Designing a minibinder for a heavy-metal-associated domain

The target is a heavy-metal-associated domain-containing protein from an Acidobacteriota bacterium.

Target sequence: MSEQIHLTVTGMTCGGCERAVARALQRLDGVTAVQASHEAERVDVTREGDVPDRATIVAAIETLGYVVPAHTDAG

Starting binder: SMRRRFRFFARAAAGEGLAALSDRELDDAQDDFVDFAFDYVRRNPSARARREIARMHQALHRNIERTKRRHRNA

Computed backbone of the complex, before any changes:
Amino acid sequence: MSEQIHLTVTGMTCGGCERAVARALQRLDGVTAVQASHEAERVDVTREGDVPDRATIVAAIETLGYVVPAHTDAG
Amino acid sequence: SMRRRFRFFARAAAGEGLAALSDRELDDAQDDFVDFAFDYVRRNPSARARREIARMHQALHRNIERTKRRHRNA
């Protein structure tokens, strides 16, 4: 069963940023589609099954230096 | 090869080595960086390495986009 995970992502300024995010997330097992919009500050990830989890997706996005505002330091 | 790739991307993040690349080569370099970044943090699993990679990506991306704009304006 396919499931979408919706994230707010800031720091993407152009189409190249969208491509980088999509490439990073498509490397993750279970990801079947990625839609990234810098204008909407949104990333939608389609996964088959229950992996990857949200934390894994956020970590991949943060590795590229973008920000997921709903993700706060929880120390 | 990891050290050579790191050196290339560090130079590119500093604004060097990109001027001679075509738009296609710049896109390829960005794609290569994404693959490199995840290999690098897998081999260097620390918060410091992740911050370093994030900084390199942001600088590299800025420099690639600036170079592409120069190509359009040249």
């Amino acid at each position: 069963m396919s499931e979408q995970i919706h994230l707010t992502v800031t720091g993407m300024t152009c189409g190249g940023c969208e491509r980088a995010v999509a490439r990073a997330l498509q490397r993750l097992d279970g990801v079947t589609a990625v839609q990234a919009s810098h204008e909407a500050e949104r990333v939608d990830v389609t996964r088959e099954g229950d992996v990857p989890d949200r934390a894994t997706i956020v970590a991949a996005i943060e590795t590229l230096g973008y920000v997921v505002p709903a993700h706060t330091d929880a120390g | 090869s990891m050290r050579r790739r790191f050196r290339f991307f560090a130079r590119a993040a500093a604004g060097e080595g990109l001027a001679a690349l075509s738009d296609r080569e710049l896109d390829d370099a960005q794609d290569d960086f994404v693959d490199f970044a995840f290999d690098y943090v897998r081999r260097n699993p620390s918060a410091r390495a992740r911050r370093e990679i994030a900084r390199m990506h942001q600088a590299l991306h800025r420099n690639i986009e600036r170079t592409k704009r120069r190509h359009r304006n040249a």

Every structure and binding outcome here comes from computed predictions, not from measurements.

1. The binder's Asp31 forms salt bridges with target Arg19 and Arg23, while its Val34 rests against target Ala20, Arg23 and Ala24. Is the D31E, V34T variant predicted to improve on the starting design, our first incumbent? No, it is a large step backward, with no reliably modelled complex. A longer acid may misplace the charge, and threonine brings a hydroxyl into a mostly nonpolar contact, but their effects cannot be separated.

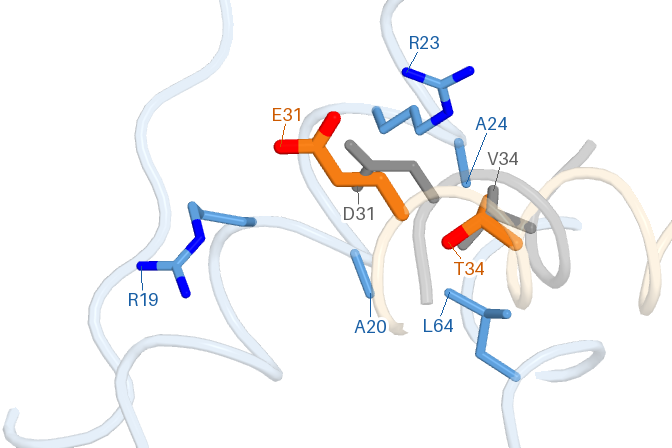
V34T and D31E near target Arg19, Ala20, Arg23 and Ala24, with old side chains gray, new ones orange and target residues blue. These views use one predicted model apiece and draw its polar contacts as dashes; the description keeps to bonds found in a majority of the models.

2. Binder Asp31 also hydrogen-bonds to the backbone of target Arg23. Is it correct that D31N alone outperforms the incumbent in predicted binding? No, it underperforms. Asn31 still leans on Arg23, but the salt bridges and backbone bond vanish, as does a bond from binder Gln58 to target Leu64. Since asparagine has nearly aspartate's shape, the negative charge probably matters.

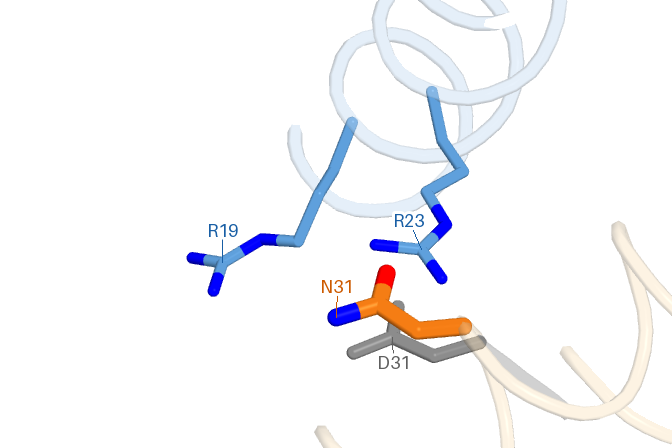
D31N beside target Arg19 and Arg23.

3. Binder Phe38 lies against target Ala24, Arg27, Ala60 and Thr63. After F38Y, together with D31S at the arginine-facing aspartate, how well is the binder expected to bind? Probably far less well, and no trustworthy arrangement emerges. Serine removes the apparently useful charge and tyrosine adds a hydroxyl to a largely nonpolar patch; either could be responsible.

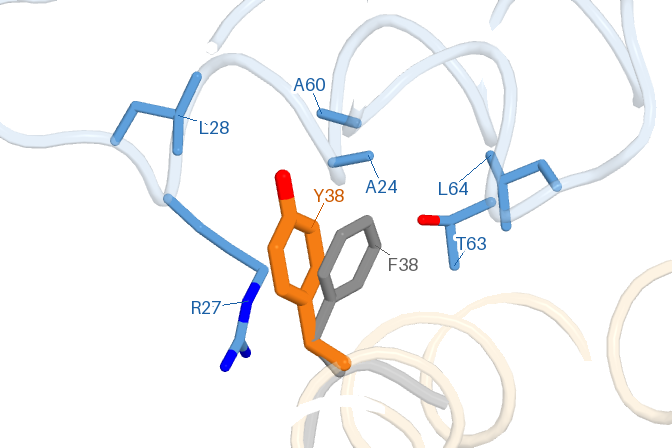
F38Y among target Ala24, Arg27, Ala60, Thr63 and Leu64.

4. Binder Ala54 only grazes target residues Glu62 through Gly65. What impact does A54E, combined with D31Y at the salt-bridging aspartate, have on predicted binding strength? It falls sharply, leaving the binder's placement uncertain. Tyrosine cannot replace the ionic pairing, and the new glutamate might be repelled by target Glu62, though neither substitution is isolated.

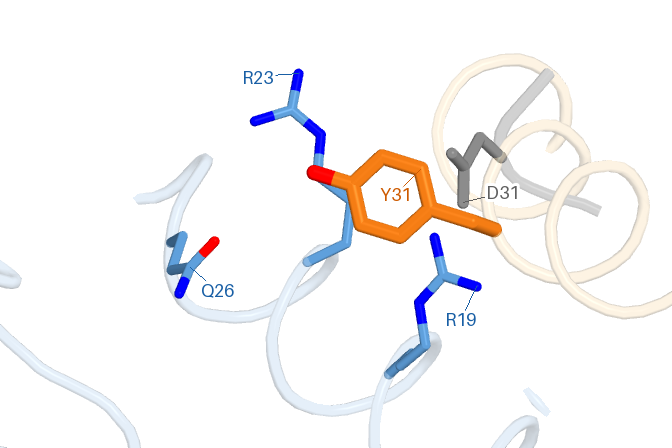
D31Y near target Arg19, Arg23 and Gln26.

5. Is A54Y alone, at that same lightly touching alanine, predicted to be an improvement on the incumbent? No, the two are roughly equal. The binder shifts, and Tyr54 hydrogen-bonds to the backbone of target Gly11 while lying against Gly65 and Tyr66. Other contacts form too, but binder His57 loses its hold on target Leu64 and Tyr66, so gains and losses may cancel. The starting design stays.

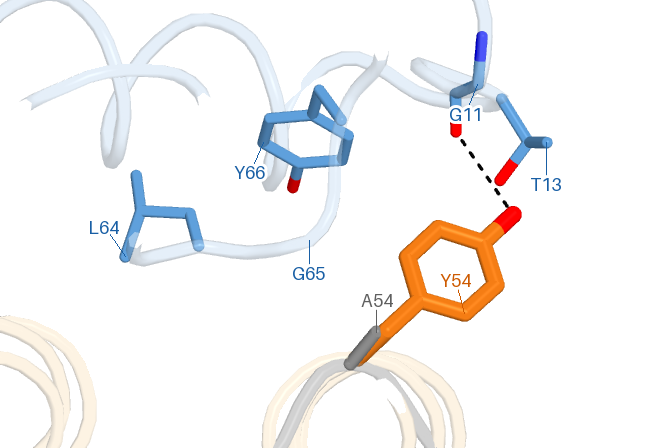
A54Y with target Gly11, Thr13, Leu64, Gly65 and Tyr66, the old binder overlaid on the new pose.

6. Binder Phe38 covers the patch around target Ala24 and Thr63, while binder Gln58 bonds to the backbone of target Leu64 and touches Tyr66. Does the F38M, Q58M variant outperform the incumbent in the prediction? It does, and becomes the incumbent. Met38 keeps the ring's partners and adds Leu64, Met58 lies along target Gly65 and Tyr66, and binder Arg50, Ile53 and Ala54 gain contacts with target Thr63. Flexible methionine may fit this surface more closely, though the credit belongs to the pair.

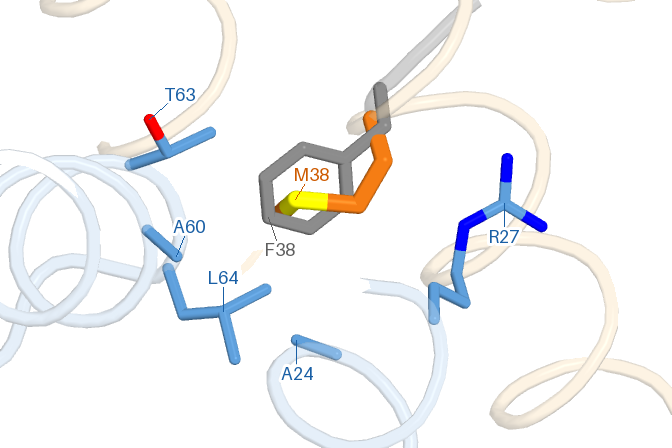
F38M among target Ala24, Arg27, Ala60, Thr63 and Leu64.

7. Binder His57 rests on target Leu64 and Tyr66 and hydrogen-bonds to the Leu64 backbone. After H57E, how well should the binder bind? Probably less well than before. Glu57 still touches Leu64 and bonds to Tyr66, but the backbone bond disappears, along with the salt bridge from binder Asp27 to target Arg19. A carboxylate likely suits this hydrophobic surface less than a ring does.

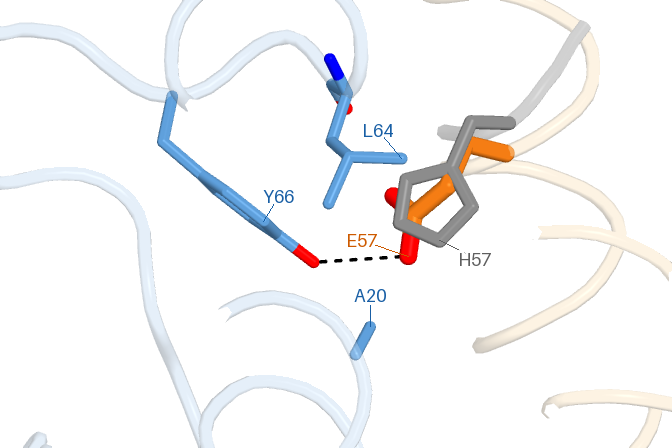
H57E near target Ala20, Leu64 and Tyr66.

8. Binder Gln30 hydrogen-bonds to the backbone of target Gly16. What does Q30H do to predicted binding strength? It increases it, and the substitution is carried forward. His30 gives up that bond and merely brushes target Gly16, Arg19 and Ala20, so the contacts do not explain the gain.

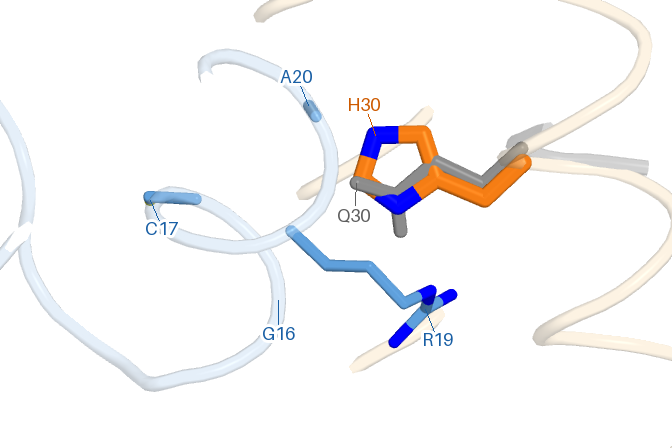
Q30H beside target Gly16, Cys17, Arg19 and Ala20.

9. In the incumbent, binder Asp39 only skims target Arg27, and binder Ala54 shares a backbone-to-backbone hydrogen bond with target Thr63. Is the D39P, A54S variant predicted to be an improvement? No, it is a step backward. Both contacts persist and so offer no explanation. Proline may strain the binder's second helix, but a cost from serine cannot be excluded.

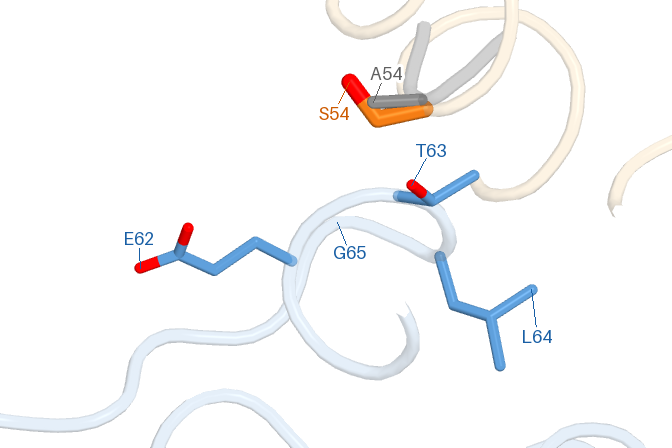
A54S near target Glu62, Thr63, Leu64 and Gly65.

10. Binder His61 sits against target Cys14. Is it correct to say that H61V is predicted to outperform the incumbent? Correct, and it takes over. Val61 makes only glancing contact with target Cys17 and Tyr66, but binder His30 now settles against target Gly16 and Ala20. The smaller side chain may let the binder seat more closely.

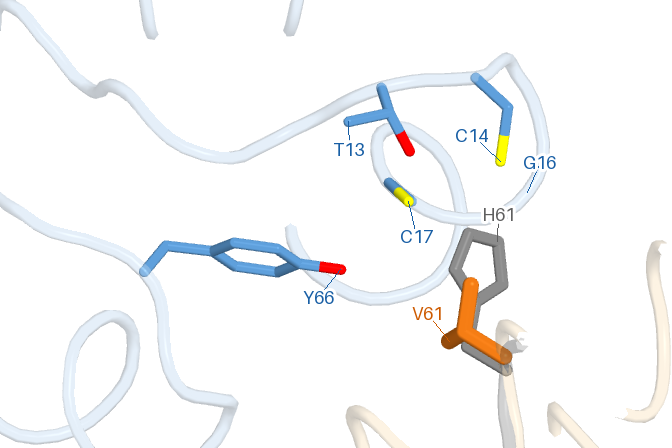
H61V near target Cys14, Gly16, Cys17 and Tyr66.

11. Binder Val41 contacts target Thr63, and binder Val61 brushes target Cys17 and Tyr66. After V41I and V61L, how well is the binder expected to bind? Probably less well. The larger residues keep the same partners, while binder His30, Ala54 and Met58 lose contacts with target Ala20, Thr63 and Gly65, respectively. Extra bulk at either position may be nudging the surfaces apart.

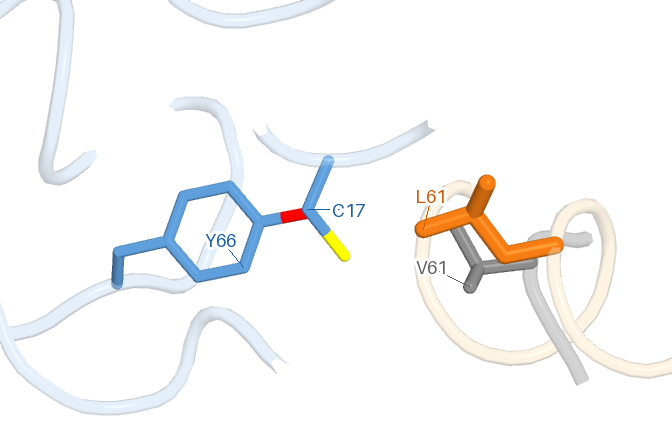
V61L beside target Cys17 and Tyr66.

12. Binder Met38 nestles among target Ala24, Arg27, Thr63 and Leu64, with binder Asp39 at the fringe of Arg27. How do M38Q and D39H affect predicted binding strength? It drops steeply. Gln38 hydrogen-bonds to Arg27 and the Ala24 backbone but abandons Thr63 and Leu64, and His39 has no lasting partner. Polar bonds may be a poor trade for nonpolar coverage, although removing the acid near Arg27 could also contribute.

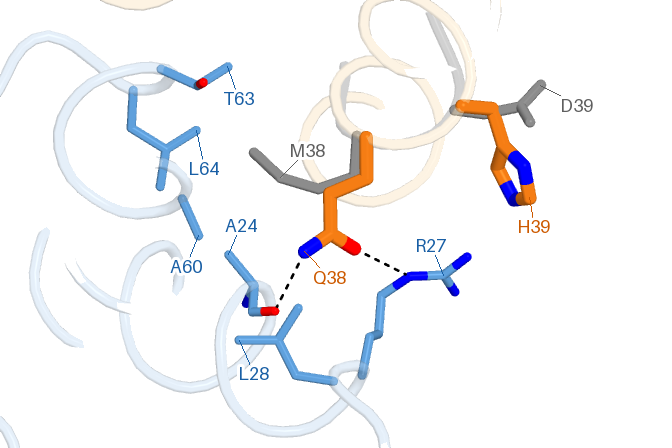
M38Q and D39H near target Ala24, Arg27, Thr63 and Leu64.

13. Is V41D, replacing the binder valine that rests on target Thr63, predicted to improve on the incumbent? No, it is a setback. Asp41 hardly reaches Thr63. A charged side chain probably cannot stand in for valine's nonpolar contact, and aspartate is also a weak helix former.

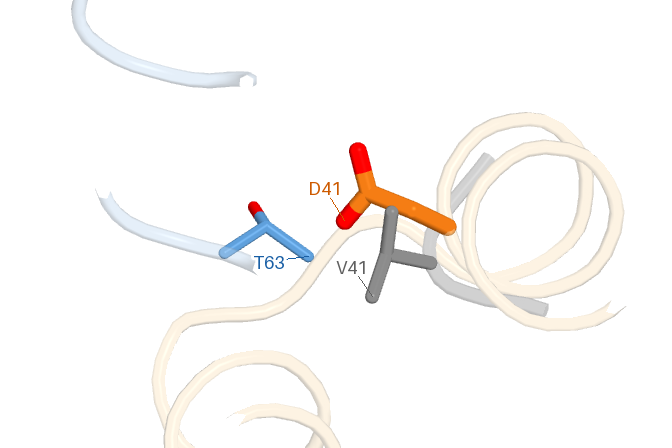
V41D beside target Thr63.

14. Binder Arg42 makes no consistent contact with the target. Does R42A outperform the incumbent in modelled binding? No, it performs on par and is not kept. Ala42 has no steady partner either, suggesting that this position lies outside the working interface.

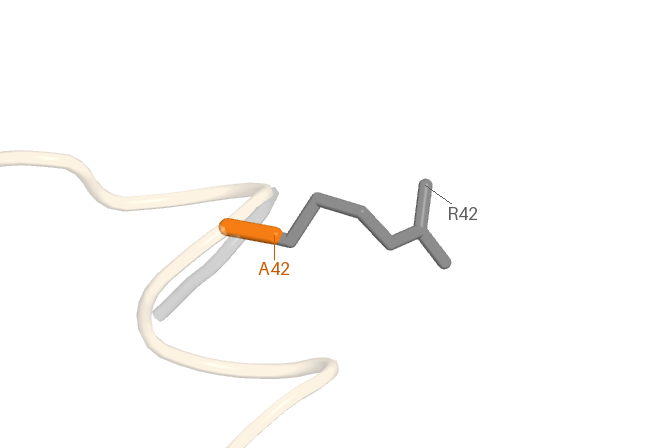
R42A, with no target residue close enough to be drawn.

15. Binder Ala29 has no regular target partner, while binder His30 lies against target Gly16 and Ala20. After A29L and H30N, how well is the binder expected to bind? Probably better, making this the incumbent. Leu29 stays clear of the target, and Asn30 hydrogen-bonds to the Gly16 backbone. Binder His57 gains a bond to target Tyr66 and binder Val61 meets Gly16, although binder Asp31 loses its polar links to target Arg23. The overall fit may matter more than the Gly16 bond, which glutamine also made, and neither substitution can claim the gain alone.

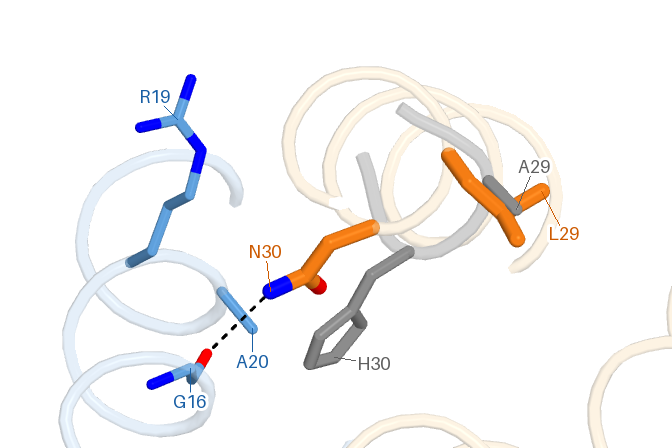
H30N and A29L near target Gly16, Arg19 and Ala20.

16. Binder Met58 lies along target Gly65 and Tyr66. What impact does M58A have on predicted binding strength? Essentially none, and methionine stays. Ala58 has no lasting target contact, while binder Met38 picks up target Ala60. The contacts at position 58 therefore appear dispensable, or are offset by that adjustment.

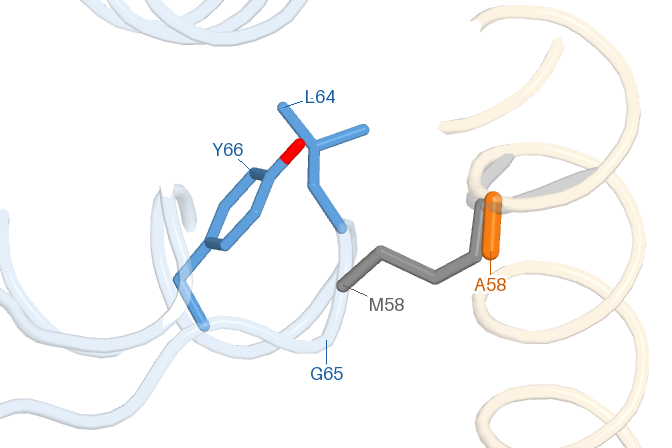
M58A near target Leu64, Gly65 and Tyr66.

The best design overall is variant 15, which carries A29L, Q30N, F38M, Q58M and H61V. Its interface is modelled with confidence, and it is predicted to bind far better than the start.

Final binder: SMRRRFRFFARAAAGEGLAALSDRELDDLNDDFVDFAMDYVRRNPSARARREIARMHMALVRNIERTKRRHRNA

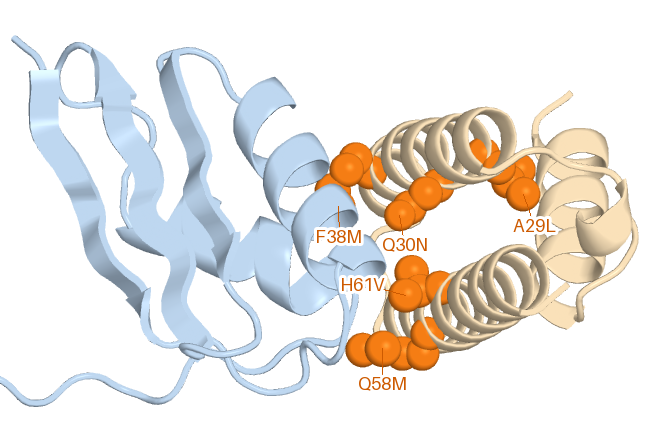
The whole final complex, with the target pale blue, the binder pale orange and side chains that differ from the start as orange spheres.

What does this target want from a binder? The predictions favor acids facing its arginines, with binder Asp27 and Asp31 pairing with target Arg19, and binder Asp35 with target Arg23 and Arg27. Beside them, they favor nonpolar side chains on the binder's second helix: Val34 against target Ala20 and Ala24, Met38 spanning Ala24 to Leu64, and Val41 on Thr63. Near target Gly16, the best design uses asparagine at binder position 30, tested only alongside Leu29.

On the binder's third helix, the predictions favor histidine over glutamate at 57, against target Leu64 and Tyr66, and a compact valine at 61, while Glu65 stays against target Cys14. Binder positions 42 and 58 tolerate alanine. The predictions argue against neutralizing Asp31 or placing acids at 41 or 57. Less certainly, because these substitutions came in pairs, they also disfavor polar residues at 34 and 38, proline at 39 and extra bulk at 41 and 61.